Q: The target is an NlpC/P60 domain-containing protein from Halothiobacillus, and the binder is a 77-residue minibinder.

Target: MDFNTDNTTQAENTRTAPTHLNAKLPETPLKSLAGNNGDRTAATEAIIQAMSQLGTAYQWGGASVGKGFDCSGLTSYVYQQADINLPRTARDQYAFTARVGKSQLKPGDLLFFKIRSRKIDHVGIYIGNDRFIHAPRKGEHVQYAKLNDAYWRRHFAGAGRVPGASKLNLADLDLQ

Starting design: MTLEEVIEKYRPKFEKLSKKYKNDENPEIRFFAKRFLQLFKKFAKRARREKMPPEKAEELLELFYETFKEIIKDLQQ

Predicted complex (target, then binder):
Amino acid sequence: MDFNTDNTTQAENTRTAPTHLNAKLPETPLKSLAGNNGDRTAATEAIIQAMSQLGTAYQWGGASVGKGFDCSGLTSYVYQQADINLPRTARDQYAFTARVGKSQLKPGDLLFFKIRSRKIDHVGIYIGNDRFIHAPRKGEHVQYAKLNDAYWRRHFAGAGRVPGASKLNLADLDLQ
Amino acid sequence: MTLEEVIEKYRPKFEKLSKKYKNDENPEIRFFAKRFLQLFKKFAKRARREKMPPEKAEELLELFYETFKEIIKDLQQ
Repeated sequence: MDFNTDNTTQAENTRTAPTHLNAKLPETPLKSLAGNNGDRTAATEAIIQAMSQLGTAYQWGGASVGKGFDCSGLTSYVYQQADINLPRTARDQYAFTARVGKSQLKPGDLLFFKIRSRKIDHVGIYIGNDRFIHAPRKGEHVQYAKLNDAYWRRHFAGAGRVPGASKLNLADLDLQ
Repeated sequence: MTLEEVIEKYRPKFEKLSKKYKNDENPEIRFFAKRFLQLFKKFAKRARREKMPPEKAEELLELFYETFKEIIKDLQQ
């Protein structure tokens, strides 16, 4: 299987997100207002969005359905659908997310890899059962892979949990 | 094995799981069950439009089905 790193070298042009998000308000206000629709998590919606993109073409610098995705564009897109704005590059997404050990992985966690260099240059989204979804390289499509396959295991550099993924974090930020 | 035969093989599996969980006490499980059936329906339309090879469609539908069960299991813990 041919794997190229994402556009992390070009993604250096993308402005980095702050090292942390603003302090969040108590999590209950929006849940109280949501009422009859029940709770949902950003991670669950991100996974649904990632699965809906299986087969979409890889595009260097891409972060939209119509234009296709590179690796961090895919993760950024699926979390944006859940009202969470990830930094654009894989390296910045690594810095943004809370570290998660391999034994603590949950669906929605981000998996980070060092493919072409000693720096984080690839990212995918974990969907459980040893599987993740990613946009691997030009000429390929959004696809799934197994974390414990020798290639991915060898290149694995860490996992990250998206801050606020278990709740409607944007409501806290947008309620001024 | 045609694309339509693959889709019809999986449709009752997704409908059965969706029906099983649509009234679950956990609101996240209710939401996810509904969204996952929507995912199946959108996938079927896309696979037809793109004339997806039946073997590829079966692989992806099996992935969706197994992922649905894994997420439900995780949410129940």

How does the starting design sit on the target?

A: All structures and outcomes here are computed predictions, with no binding measurements behind them. The binder uses its second and third helices. From helix 2, F32, F36 and L39 cover a target helix bearing T44, I48, M51 and S52. From helix 3, L60, L63 and F64 meet a patch that includes target M51, L54, I127 and Y144. Among the polar links, binder R35 and D74 form salt bridges with target E45 and K106, respectively. This design is the first parent, the running best against which a step is judged.

Q: What does T67L do in helix 3?

A: It brings a large predicted loss. Threonine touches target M51, and leucine reaches I127 as well, but the binder shifts, separating its E59 from target Y144 and its I71 from target I47. The extra bulk may not fit the original seating.

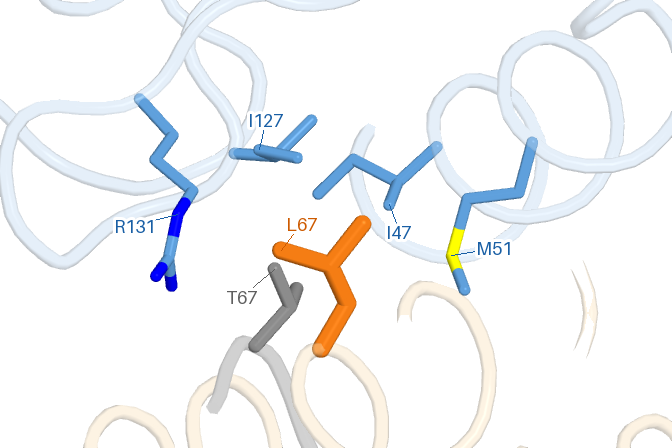
T67L, with the old side chain gray, the new one orange, and target I47, M51, I127 and R131 blue. Here and below, any dashes link polar atoms that lie close in one sampled model; some don't hold up in repeat predictions, and the text doesn't count them.

Q: And R35K, in helix 2?

A: The two designs are about level by the score, so the parent stays. Lysine keeps both the salt bridge to target E45 and the contact with I48, suggesting that either long, positive side chain serves. Binder F31 and L75 pick up target T41 and R40, respectively, without evident benefit.

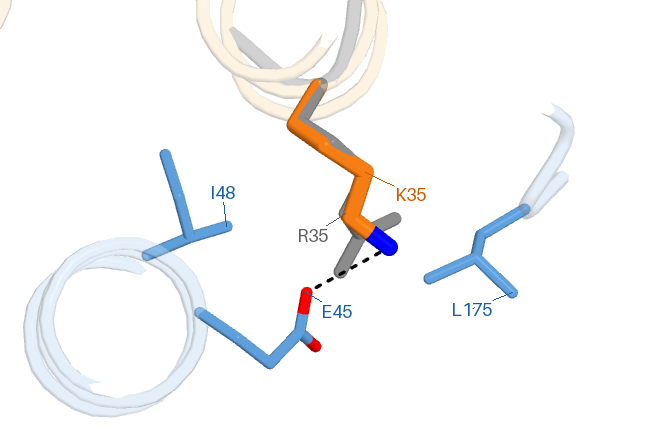
R35K with target E45, I48 and L175, the old binder overlaid on the new pose.

Q: How does L39R fare, a turn further along?

A: It is predicted to bind much more weakly. Leucine lies against target M51 and S52, whereas arginine meets only I48 in an altered pose. A charged group probably suits this largely nonpolar surface poorly.

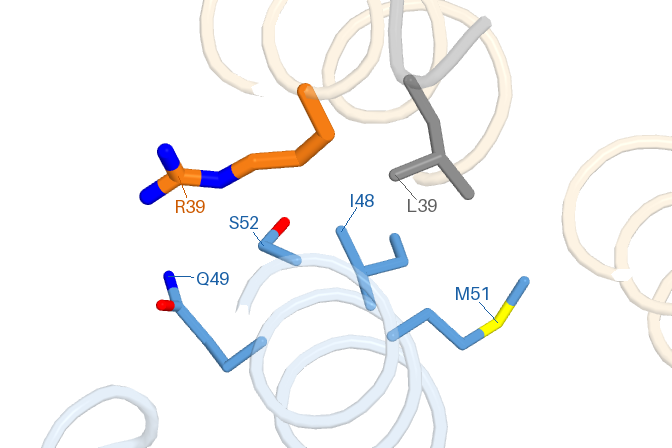
L39R beside target I48, Q49, M51 and S52.

Q: What about D74A, near the end of helix 3?

A: That variant is inferior by the score. Alanine touches target P107 but cannot replace the salt bridge to K106. The binder moves and its E59 leaves target Y144, so the charge pair may help position the whole helix.

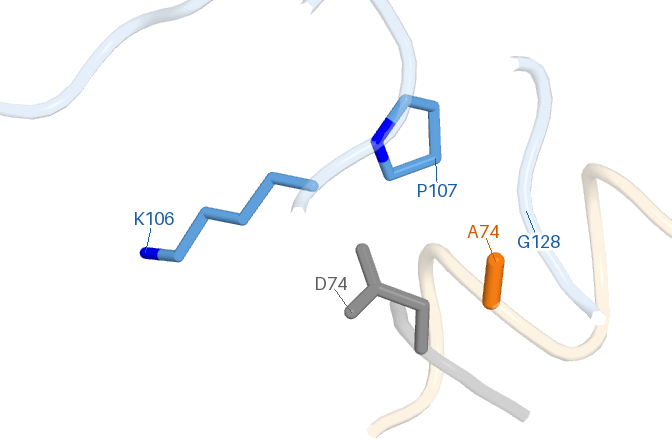
D74A with target K106, P107 and G128.

Q: What happens with E59L, earlier in that helix?

A: The result is a predicted loss. Glutamate rests against target Y144 and hydrogen bonds to it. Leucine, whose side chain cannot make that bond, finds no lasting partner, and the pose changes.

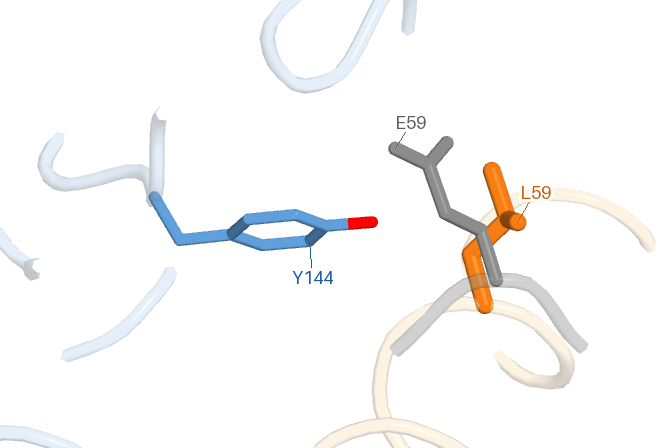
E59L and target Y144.

Q: Back in helix 2, how does R35I compare?

A: It is far inferior to the parent by the score. The binder cannot be placed reliably, so its new contacts are unknown. Isoleucine has neither the charge nor the reach to pair with target E45, which is a plausible cause.

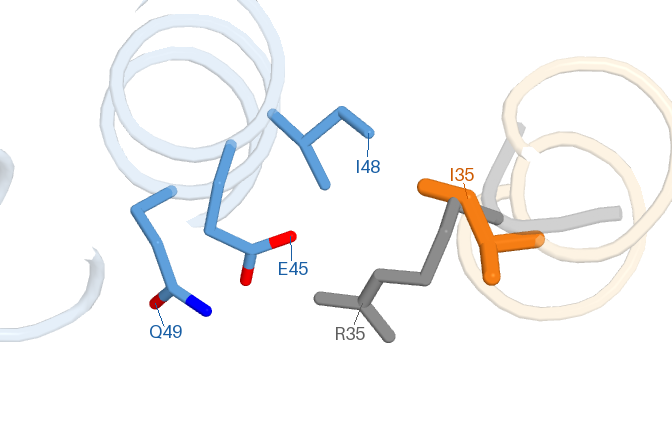
R35I overlaid on the earlier design's pose, with target E45, I48 and Q49.

Q: What comes of F64N, in the middle of helix 3?

A: Predicted binding is much weaker. Phenylalanine spans target M51 and L54; asparagine keeps M51 and hydrogen bonds to Y144, but gives up L54. As the binder shifts, its E59 and D74 lose their links to target Y144 and K106. The new bond seems a poor exchange for hydrophobic coverage.

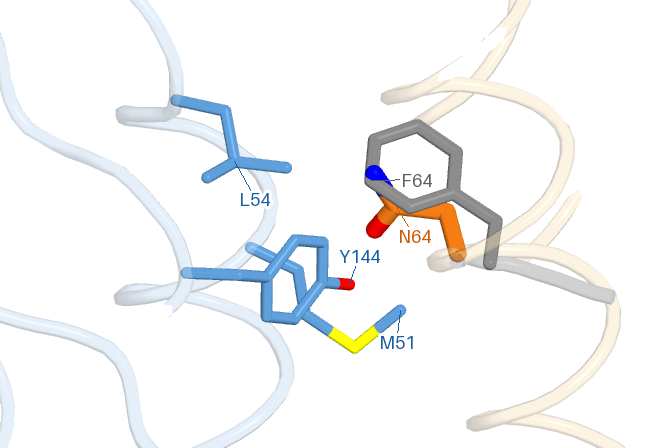
F64N among target M51, L54 and Y144.

Q: And F64V at the same position?

A: This too is a large predicted loss. Valine touches target M51 but misses L54, and the displaced binder loses the same links to Y144 and K106. Being nonpolar is apparently not enough here.

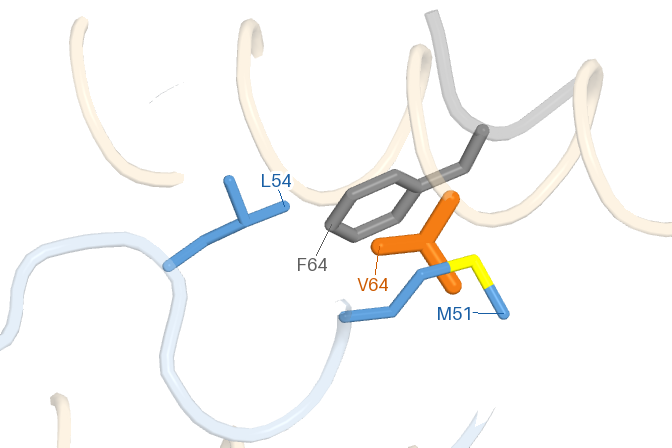
F64V with target M51 and L54.

Q: What does F32E do in helix 2?

A: By the score, it is far inferior. The ring contacts target T44 and I48, while glutamate retains only T44. A likely cost is bringing a carboxylate, which prefers water, close to a partly hydrophobic helix face without a charged partner.

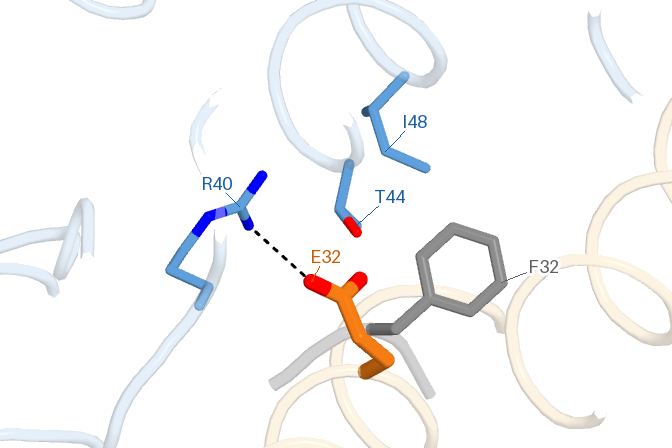
F32E near target R40, T44 and I48.

Q: How does F64I turn out?

A: It is predicted to bind more weakly, though the drop is smaller than with asparagine or valine. Isoleucine preserves contact with both target M51 and L54, which may limit the damage, but the pose still moves.

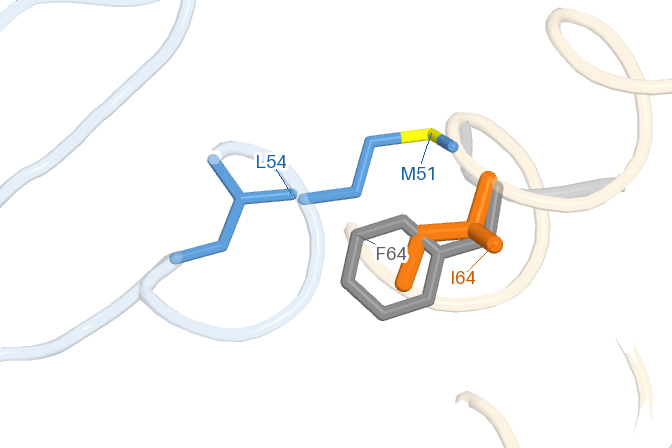
F64I with target M51 and L54, the old binder superimposed on the new pose.

Q: And its isomer, in F64L?

A: The predicted loss is large. Leucine holds target M51 but not L54. In the shifted pose, binder T67 gains target Y144, while binder E59 loses it and binder I71 leaves target I47. Across this position, the substitutions that let go of L54 fare worst, so shape seems to matter alongside size.

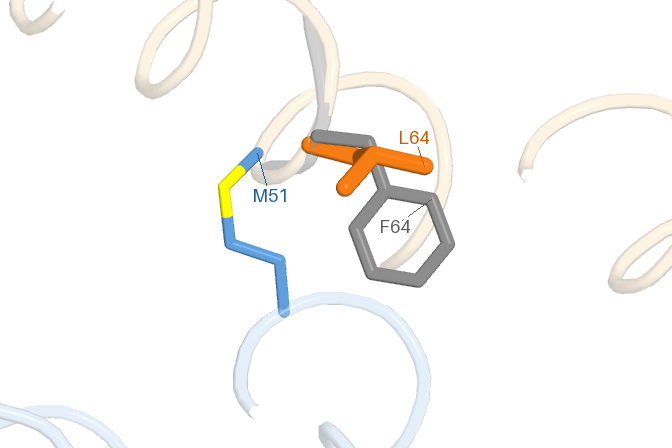
F64L against target M51, the old binder overlaid on the new pose.

Q: What is the effect of R35Y?

A: Much weaker binding is expected. Tyrosine only grazes target I48 and forms no salt bridge with E45. The binder resettles, adding a hydrogen bond from its E28 to target T44 and a contact from its L63 to target L54, but its D74 parts from target K106. Of the replacements for R35, only the positively charged one holds level.

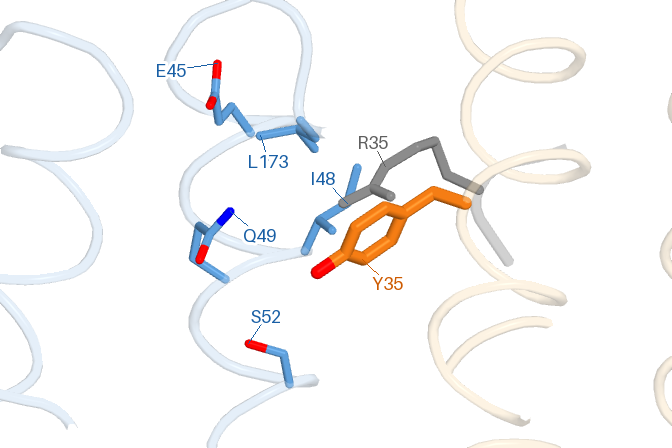
R35Y with target E45, I48, Q49, S52 and L173.

Q: How about D74R?

A: It ranks far inferior by the score. Like alanine, arginine trades the target K106 salt bridge for contact with P107. The pose changes, with binder E59 losing target Y144 and binder F31 meeting target T41. Repulsion from K106 could explain why reversing the charge costs more than removing it.

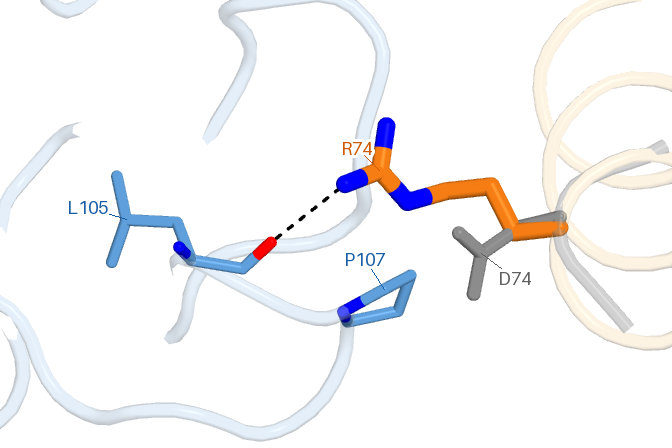
D74R near target L105 and P107, the old binder superimposed on the new pose.

Q: What does L63W do in helix 3?

A: It produces a large predicted loss. Leucine fits against I127, R131 and Y144 on the target's strands. Tryptophan keeps Y144 but exchanges the others for L54, and binder E59 no longer rests against Y144. The bulky ring probably forces the accompanying shift in pose.

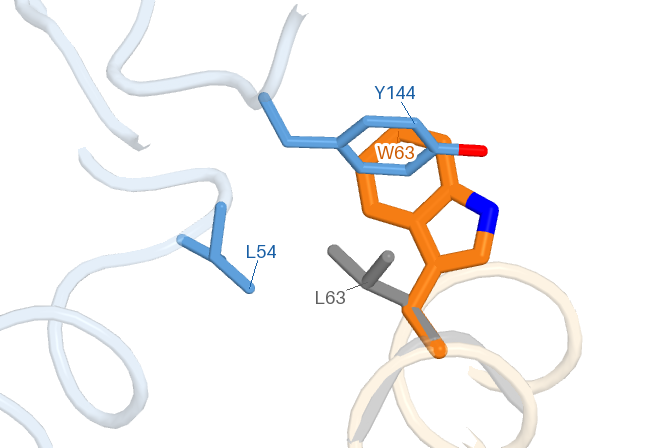
L63W with target L54 and Y144, the old binder overlaid on the new pose.

Q: And I71V, further along that helix?

A: This variant is predicted to bind more tightly and becomes the parent. Isoleucine touches target I47, whereas valine meets T44 and P107. Binder D74 also gains target P107, and binder L75 reaches target R40 and T44. Having one carbon fewer may let this end of the helix settle closer.

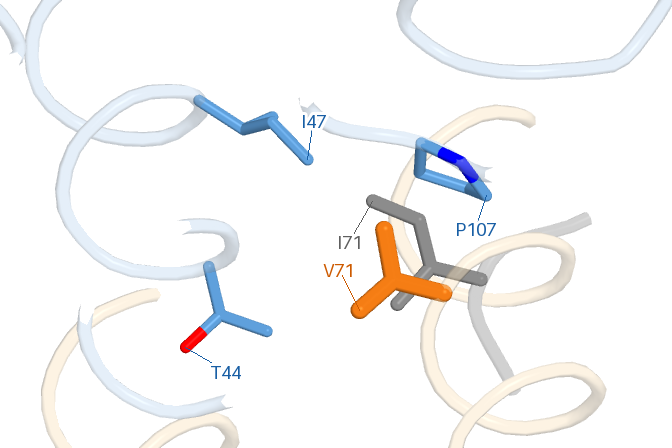
I71V among target T44, I47 and P107.

Q: On that parent, what does F32A do?

A: It gives a predicted gain, so I71V+F32A is carried forward. Where the ring lay against target T44 and I48, alanine just brushes T44. However, neighbouring binder F31 now engages target T44 and E45, while binder L75 loses T44. Removing the ring may make room for F31, and the result suggests that the trouble with F32E lies in the glutamate, although the parents differ.

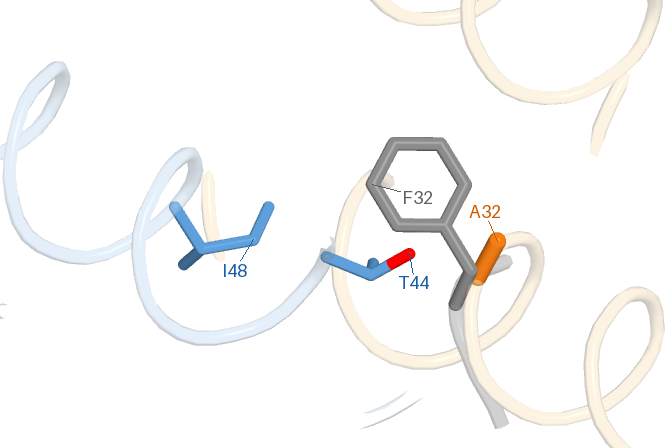
F32A beside target T44 and I48.

Q: What follows from V71E?

A: It is far inferior by the score. In this parent, valine sits against target P107; with glutamate, the prediction settles on no trustworthy arrangement. A charge beside the nonpolar proline ring may be costly, but there are no new contacts to confirm that.

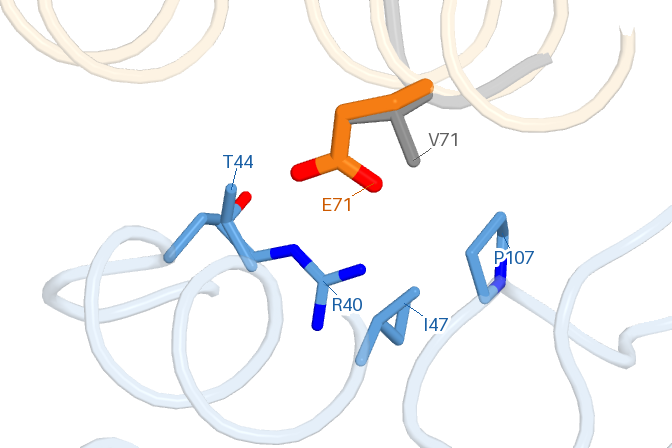
V71E overlaid on the earlier design's pose, with target R40, T44, I47 and P107.

Q: And L75V, near the binder's C-terminus?

A: Predicted binding is essentially unchanged, and the parent keeps its leucine. Both side chains touch target R40, so this contact seems to tolerate a shorter residue.

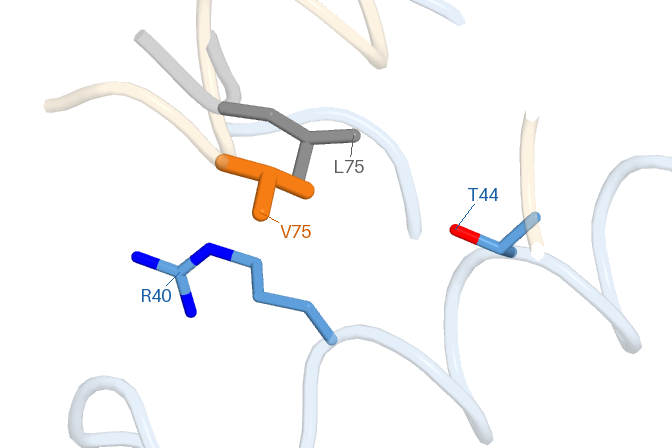
L75V with target R40 and T44.

Q: Which design is best overall?

A: It is I71V+F32A, which is far superior to the start by the score and has a confidently predicted interface.

Final design: MTLEEVIEKYRPKFEKLSKKYKNDENPEIRFAAKRFLQLFKKFAKRARREKMPPEKAEELLELFYETFKEVIKDLQQ

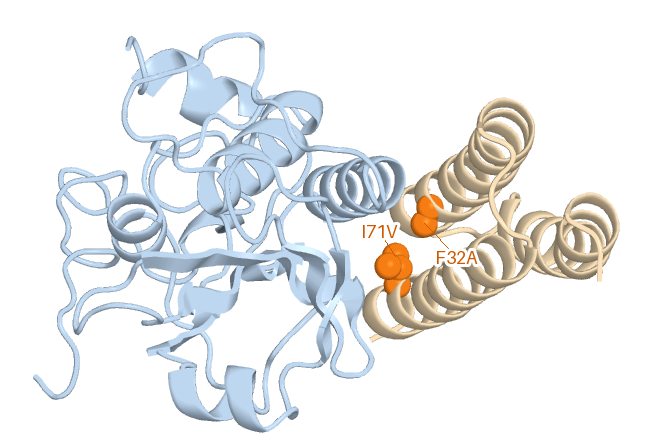
The whole final complex, with the target pale blue, the binder pale orange and the side chains of I71V+F32A as orange spheres.

Q: What does this target want from a binder?

A: The predictions favor a closely fitted hydrophobic centre over target I48, M51 and L54 and the nearby strands. On the binder, that means leucine at 39, phenylalanine at 64 to span target M51 and L54, and leucine at 63 against target I127 and Y144. Binder F36 and L60 also belong to this centre, though no mutation tests them.

Around it, they favor matched polar partners: arginine or lysine at binder position 35 for target E45, glutamate at 59 for target Y144, and aspartate at 74 for target K106 and, in the final design, R40. Small side chains are preferred at other binder positions, with alanine at 32, threonine at 67 and valine at 71, while 75 accepts leucine or valine.

They disfavor arginine at 39, glutamate at 32 or 71, extra bulk at 63 or 67, smaller substitutes for the ring at 64, and loss of the polar pairings. A new contact is no guarantee of a predicted gain, especially when the binder shifts and gives up links elsewhere.